The target is a glyoxalase/fosfomycin resistance/dioxygenase domain-containing protein from Thermotogae.

Target sequence: MEIQVATISVSSLERARVFYEEILGFEPDIFYEQTNWQSYKLDGTAGFGIIETPGLKRNRNSDILNFRITGVEELWNRIKDTVEIDTPLETTPYGILKFVIRDPDGFRIGFVEKIEA

Starting nanobody, numbered sequentially along the chain: QVKLEESGGGLVQAGGSLRLSCAASGSTFGTVFMGWFRQAPGKEREFVADIFRAAGTTYYADSVKGRFTIYRDNYKNTVYLQMNSLKPEDTAVYYCNAVDQLSSRIYWGQGTQVTVSS

This is the structural model for those sequences.
């Protein structure tokens, strides 16, 4: 079993595209204008998408998507002053380097890297 | 590859009903949206209805809201368009489409003719 594509709701597609593409550096894949859905390429077969949902309320839940990347500390230093921080950069006891931010609608986005020899 | 096969078109009197079917086959795992467009003679292809497969959310063109209903059967990879209160201006070739994330492509069926007589 694997995730096909994880799609989250956003209140403004234009604002979210700036956040995910220009700030976070996600690579756009398909724009489906009929539903205002933008997908992004990830490594492997899984995908990520955003879909414009009129009337969306700010997300206050603990829902999260974690993205495993290389260079988590580099990304943190690049964006930490331009995004809403949920959990600052930290190292876990099991050698995980991670931080969590919130997108413009409050959805939590985590970035995770395993640090091992 | 996604293959789409439409059926259910035909001739109907104004005020009547038809149900279109679109069966998807092949590598359908990555399909995110399935929907319907139509093209009348001398006009550009226009959006009719769409469904977001994961959530079941539906989308409609203003010209068909309240008359047409899109719904799915995920077990058969089939999407339906129930068309009620048909008007002569609904006469067109109806095309099924599928938006596939894995292949980064939009697939189209061959089309099925709907003719509404006055």
């Amino acid at each position: 079993m694997e995730i096909q594509v994880a799609t989250i709701s956003v209140s403004s597609l234009e604002r979210a595209r700036v956040f995910y593409e220009e700030i976070l550096g996600f690579e756009p894949d398909i724009f489906y204008e009929q539903t205002n859905w933008q997908s992004y390429k990830l490594d492997g077969t899984a995908g990520f998408g955003i879909i414009e949902t009129p009337g969306l309320k700010r997300n206050r839940n603990s829902d999260i998507l974690n993205f495993r990347i290389t260079g988590v500390e580099e990304l943190w230093n690049r964006i930490k002053d331009t995004v809403e921080i949920d959990t600052p950069l930290e190292t876990t006891p099991y050698g995980i380097l991670k931080f969590v931010i919130r997108d413009p609608d409050g959805f939590r986005i985590g970035f995770v890297e395993k640090i091992e020899a | 590859q996604v293959k789409l096969e439409e059926s259910g078109g035909g001739l109907v009197q104004a005020g009547g009903s038809l149900r279109l079917s679109c069966a998807a086959s092949g590598s359908t795992f990555g399909t995110v949206f399935m929907g319907w467009f139509r093209q009348a003679p001398g006009k550009e292809r226009e959006f009719v209805a769409d469904i977001f497969r994961a959530a079941g959310t539906t989308y409609y063109a203003d010209s068909v809201k309240g008359r047409f209903t899109i719904y799915r059967d995920n077990y058969k990879n089939t999407v339906y368009l129930q068309m009620n209160s048909l008007k002569p201006e609904d006469t067109a070739v109806y095309y099924c489409n599928a938006v596939d994330q894995l292949s980064s492509r939009i697939y189209w069926g061959q089309g099925t003719q709907v003719t509404v007589s006055s």

All structures here were predicted, and the binding outcomes were computed from them rather than measured.

The first trial evaluated L102M, in the binder's CDR3, where leucine rested against the target's T45. This binder was predicted to bind about as strongly as the parent sequence. Methionine only grazed T45, suggesting that a snug fit there mattered little. The parent kept its leucine.

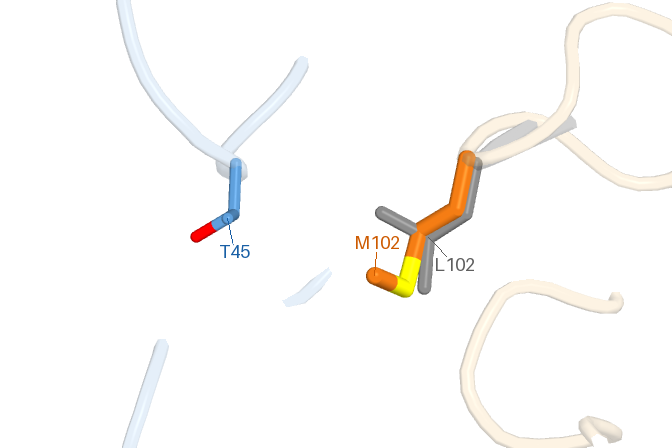
L102M beside T45, with the old side chain in gray, the new one in orange and the target in blue. Throughout, dashed lines are the polar contacts of just the one model drawn; the text counts only contacts that most of the models share.

D50L changed a CDR2 aspartate that hydrogen-bonded to the target's Y32 and lay against both Y32 and T35. Against the parent sequence, it was predicted to make a far poorer binder. No reliable pose emerged. Leucine is bulkier and cannot hydrogen-bond through its side chain, so it may have been a poor neighbor for the tyrosine hydroxyl.

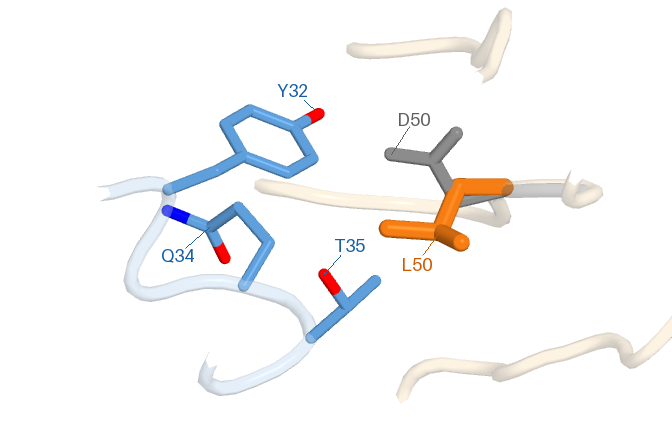
D50L laid onto the parent's pose, near target Y32, Q34 and T35.

The next trial paired D50V, at that same aspartate, with Y59M, at a CDR2 tyrosine touching the target's T35. Introducing the two lowered the predicted affinity and left the pose uncertain. Both mutations removed a polar group, but their effects could not be separated.

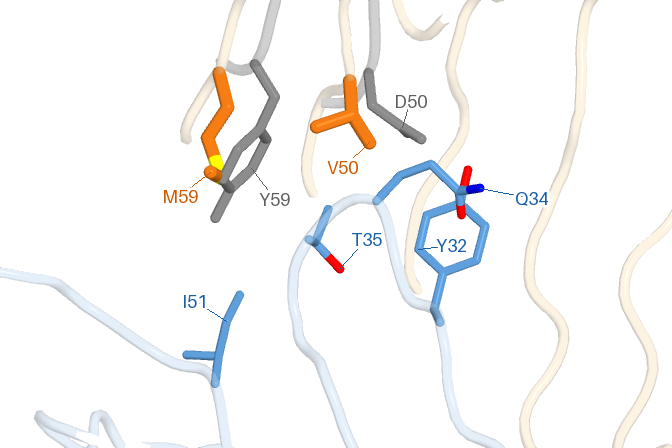
D50V and Y59M with target Y32, Q34, T35 and I51.

G30T added a side chain to a CDR1 glycine that just brushed the target's Q4. This binder was expected to bind about as well as the parent sequence. Threonine met Q4 and formed a backbone hydrogen bond to it, while the binder's F29 stopped leaning on Q4. One contact seemed to have been traded for another, and the mutation was not kept.

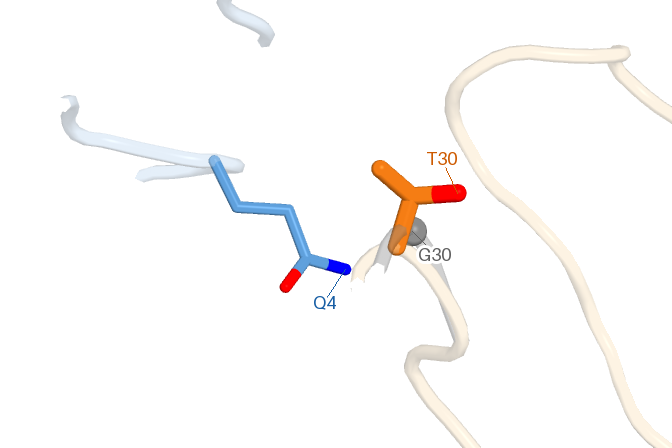
G30T next to target Q4.

S104T altered a CDR3 serine that hydrogen-bonded to the target's D29 and K41 and touched I30. The predicted result was a much poorer binder, with no dependable pose. Threonine retains the hydroxyl, so its extra methyl may have crowded the site or turned that hydroxyl away from its charged partners.

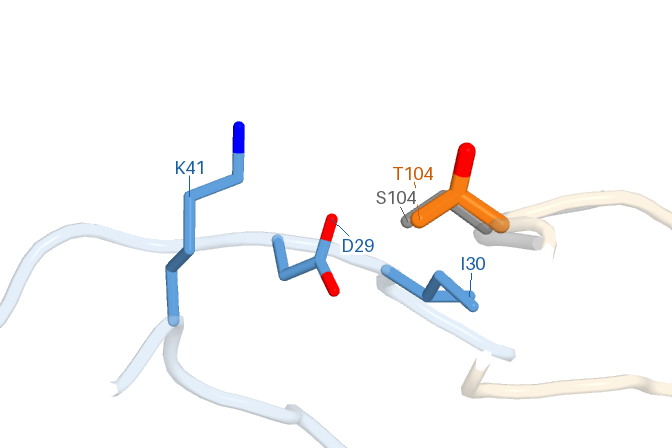
S104T with target D29, I30 and K41.

Y59D and D100S came together, replacing the tyrosine beside the target's T35 and a CDR3 aspartate in marginal contact with the target's I30. Predicted affinity fell sharply, and the binder could not be placed with confidence. Losing the aromatic ring was a plausible cause, though D100 might also have supported the loop's shape.

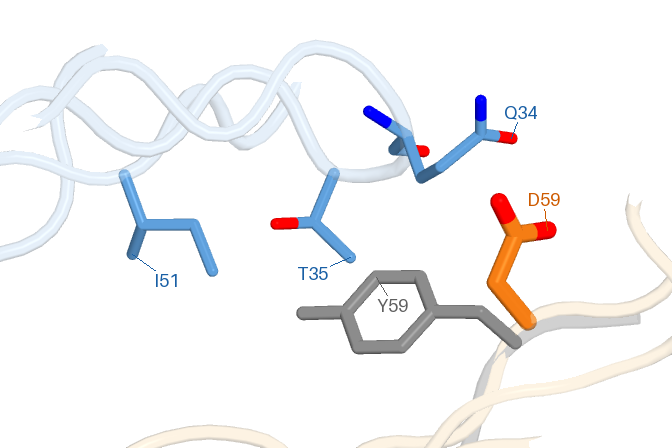
Y59D near target Q34, T35 and I51.

The next trial evaluated D50T, again replacing the aspartate bonded to the target's Y32. This binder was predicted to bind more strongly than the parent sequence. Threonine stayed against Y32 but gave up the hydrogen bond and the T35 contact. The binder's N97 also lost its bond to Y32, and its F33 lost touch with the target's I51.

Those losses did not explain the gain. Perhaps a small, neutral, polar residue was cheaper to bury than a charged aspartate, while fitting better than the purely hydrophobic leucine or valine. D50T joined the parent sequence.

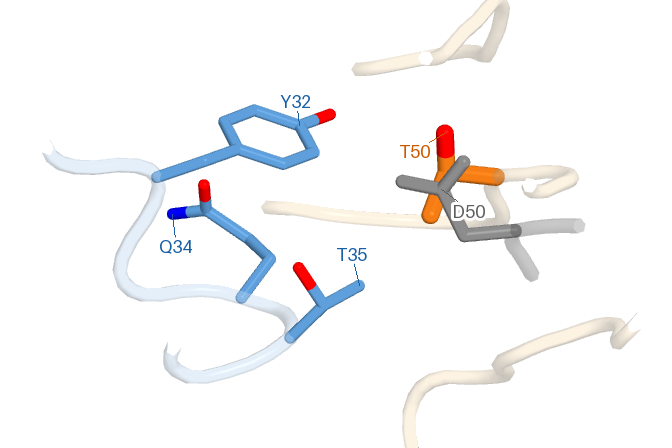
D50T with target Y32, Q34 and T35.

F29S removed a CDR1 ring from a residue that now held the target's Q4 only through a backbone hydrogen bond. Compared with the parent sequence, the prediction was a better binder. Serine preserved that bond, so the ring was apparently dispensable, although the contacts did not reveal why serine was preferred. F29S was carried forward.

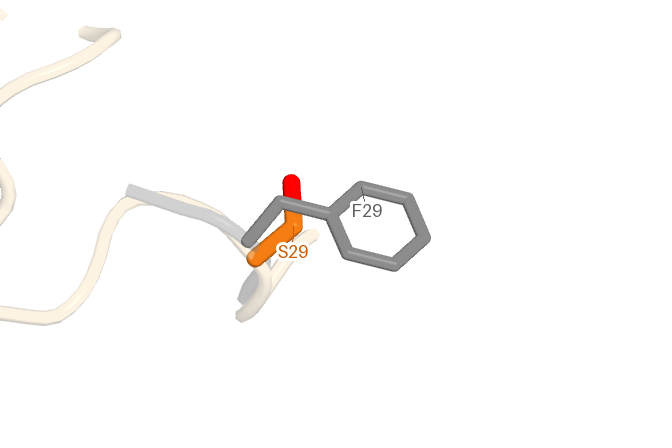
F29S, with no target residue close enough to be drawn.

V99E replaced a CDR3 valine nestled against the target's I30 and Y32. Introducing it greatly lowered the predicted affinity, and no trustworthy pose was found. A carboxylate is costly to bury against such hydrophobic side chains, and the target's nearby D29 may have repelled it.

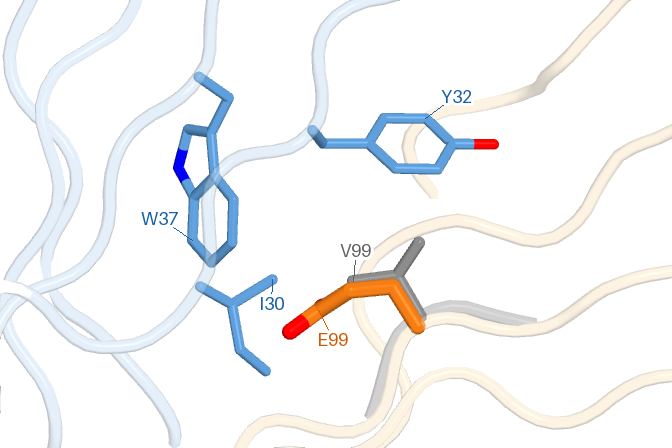
V99E with target I30, Y32 and W37.

M34R, at a CDR1 position with no consistent target contact, was evaluated with L102F, at the leucine beside the target's T45. This binder was predicted to bind far more weakly than the parent sequence. Phenylalanine still met T45 and arginine made no lasting contact. Two hydrogen bonds disappeared, from the binder's T31 backbone to the target's Q4 and from the binder's Q101 to the T45 backbone. Residue 34 usually points into a nanobody's core, where arginine could disturb the loops, but this trial did not isolate it.

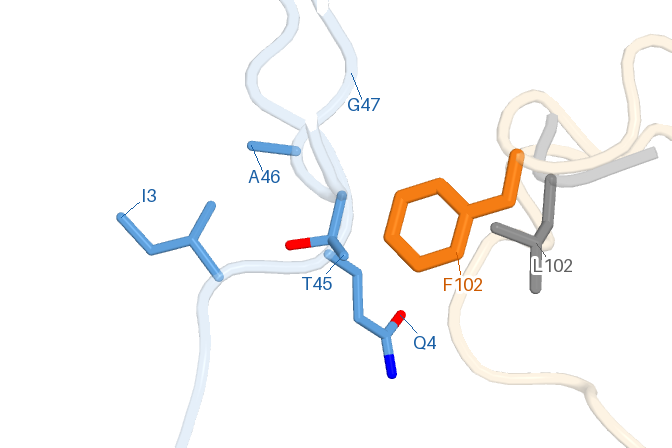
L102F with target I3, Q4, T45, A46 and G47.

Y59G removed the tyrosine side chain touching the target's T35, while I106V shortened a CDR3 residue that by now only skimmed the target's Y32. The pair was predicted to leave a much poorer binder, and its pose was unresolved. Every replacement of Y59 had now accompanied a predicted loss, hinting that the ring mattered, though each came with a second mutation.

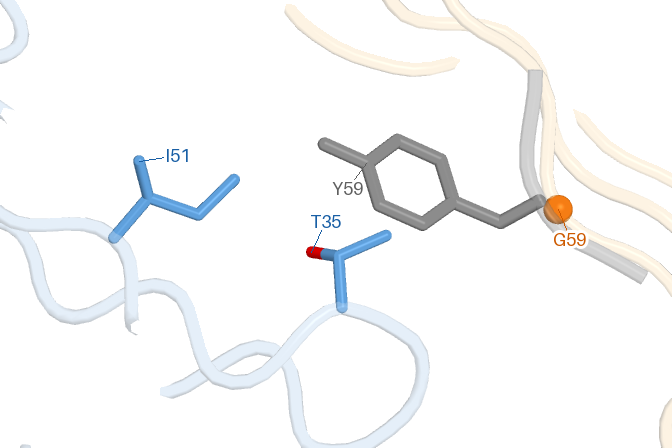
Y59G near target T35 and I51.

F33I changed a CDR1 phenylalanine that contacted the target's Y32, T35 and W37. It cut the predicted affinity steeply and yielded no convincing pose. Isoleucine is hydrophobic too, but it probably could not span this aromatic patch as a broad, flat ring did.

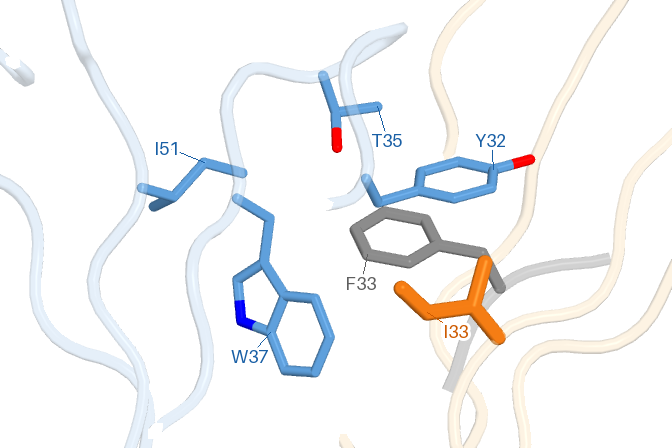
F33I with target Y32, T35, W37 and I51.

The next trial combined R53L, at a CDR2 arginine with no regular target contact, with L102F, at the leucine against the target's T45. This binder was expected to bind more strongly than the parent sequence. L53 made no stable contact either, while F102 reached the target's Q4 as well as T45. The binder's Q101 exchanged its bond to the T45 backbone for hydrogen bonds to the target's D29 and S39.

The larger ring and the new bonds may have seated CDR3 better, but neither mutation was tried alone, so neither could take the credit. The result did make M34R the likelier culprit in the earlier pairing. Both R53L and L102F entered the parent sequence.

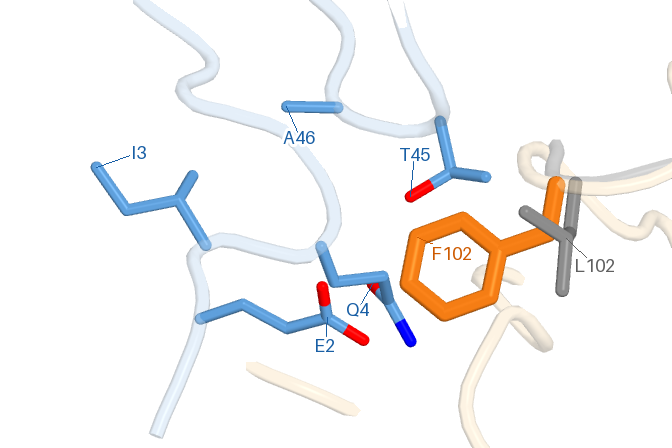
L102F with target E2, I3, Q4, T45 and A46.

S104P replaced the serine bonded to the target's D29 and K41. Against the parent sequence, it was predicted to give a far poorer binder. Proline made no sustained target contact. The binder's Q101 lost its bond to D29 and engaged the target's Q4, V99 left the target's I30, and V32 left the target's V5, although F33 regained I51. Removing the hydroxyl and constraining the backbone probably unseated CDR3.

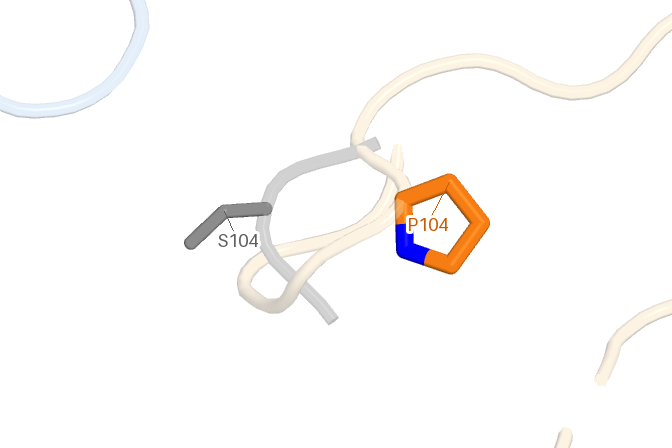
S104P, with the parent laid onto the new pose and no target residue near enough to draw.

G30N changed the glycine at the edge of the target's Q4. Introducing it strongly reduced the predicted affinity. Asparagine pressed against Q4 and the binder's S104 picked up the target's I30, but F102 lost Q4, and Q101 lost its bonds to D29 and S39. Threonine had been tolerated here before F102 arrived, so asparagine may have competed with that ring for room around Q4.

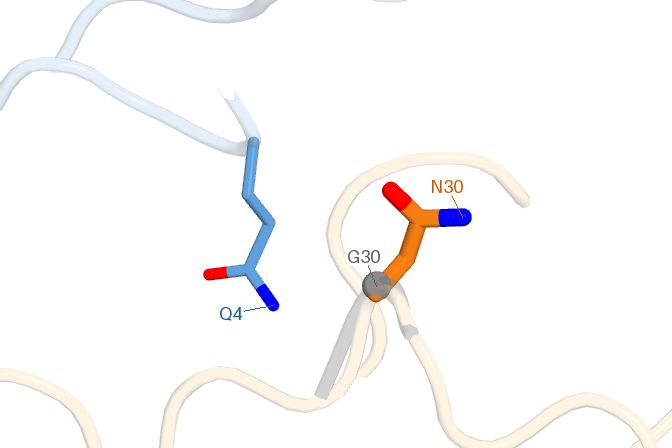
G30N next to target Q4.

T50Q and S104F enlarged the threonine against the target's Y32 and the serine bonded to its D29 and K41. This binder was predicted to bind far more weakly than the parent sequence, and it had no credible pose. Either mutation could have been responsible, since both positions had already appeared intolerant of bulk.

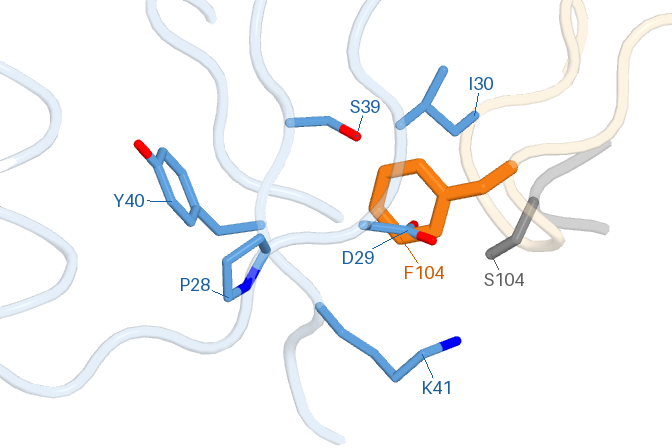
S104F laid onto the parent's pose, near target D29, I30, S39 and K41.

The best design carried F29S, D50T, R53L and L102F. It was predicted to bind far better than the starting nanobody, with moderate confidence in the modelled interface.

Final sequence: QVKLEESGGGLVQAGGSLRLSCAASGSTSGTVFMGWFRQAPGKEREFVATIFLAAGTTYYADSVKGRFTIYRDNYKNTVYLQMNSLKPEDTAVYYCNAVDQFSSRIYWGQGTQVTVSS

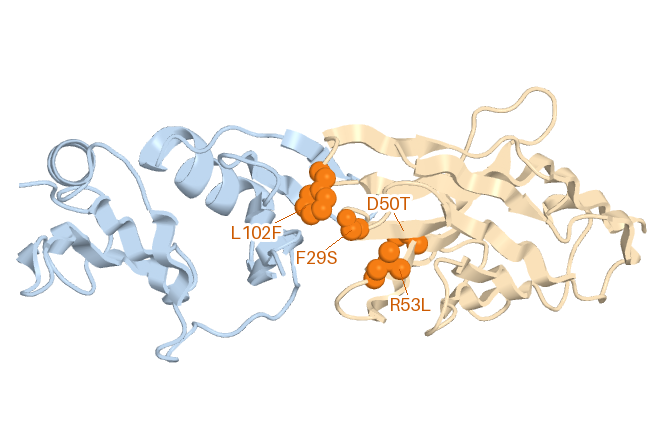
The final complex, with the target in pale blue, the binder in pale orange and the mutated side chains as orange spheres.

The predictions favored a binder that covered the target's I30, Y32, T35 and W37 with uncharged side chains: an aromatic ring at 33, a compact hydrophobic residue at 99, a small, neutral, polar one at 50 and, less certainly, tyrosine at 59. The target's D29, S39 and K41 called for well-placed hydrogen bonds, supplied by the binder's Q101 and especially S104, where even threonine fared badly.

Around the target's Q4, the favored arrangement used backbone bonds from the binder's S29 and T31, left glycine at 30, and placed F102 against Q4 and T45, a mutation that succeeded only alongside R53L. The binder's F37 and F47 against the target's Q34, and its F52 against T7 and I51, were never varied. The predictions argued against bulk at 50 or 104, negative charge at 99, losing the ring at 33, asparagine at 30 and, probably, arginine at 34.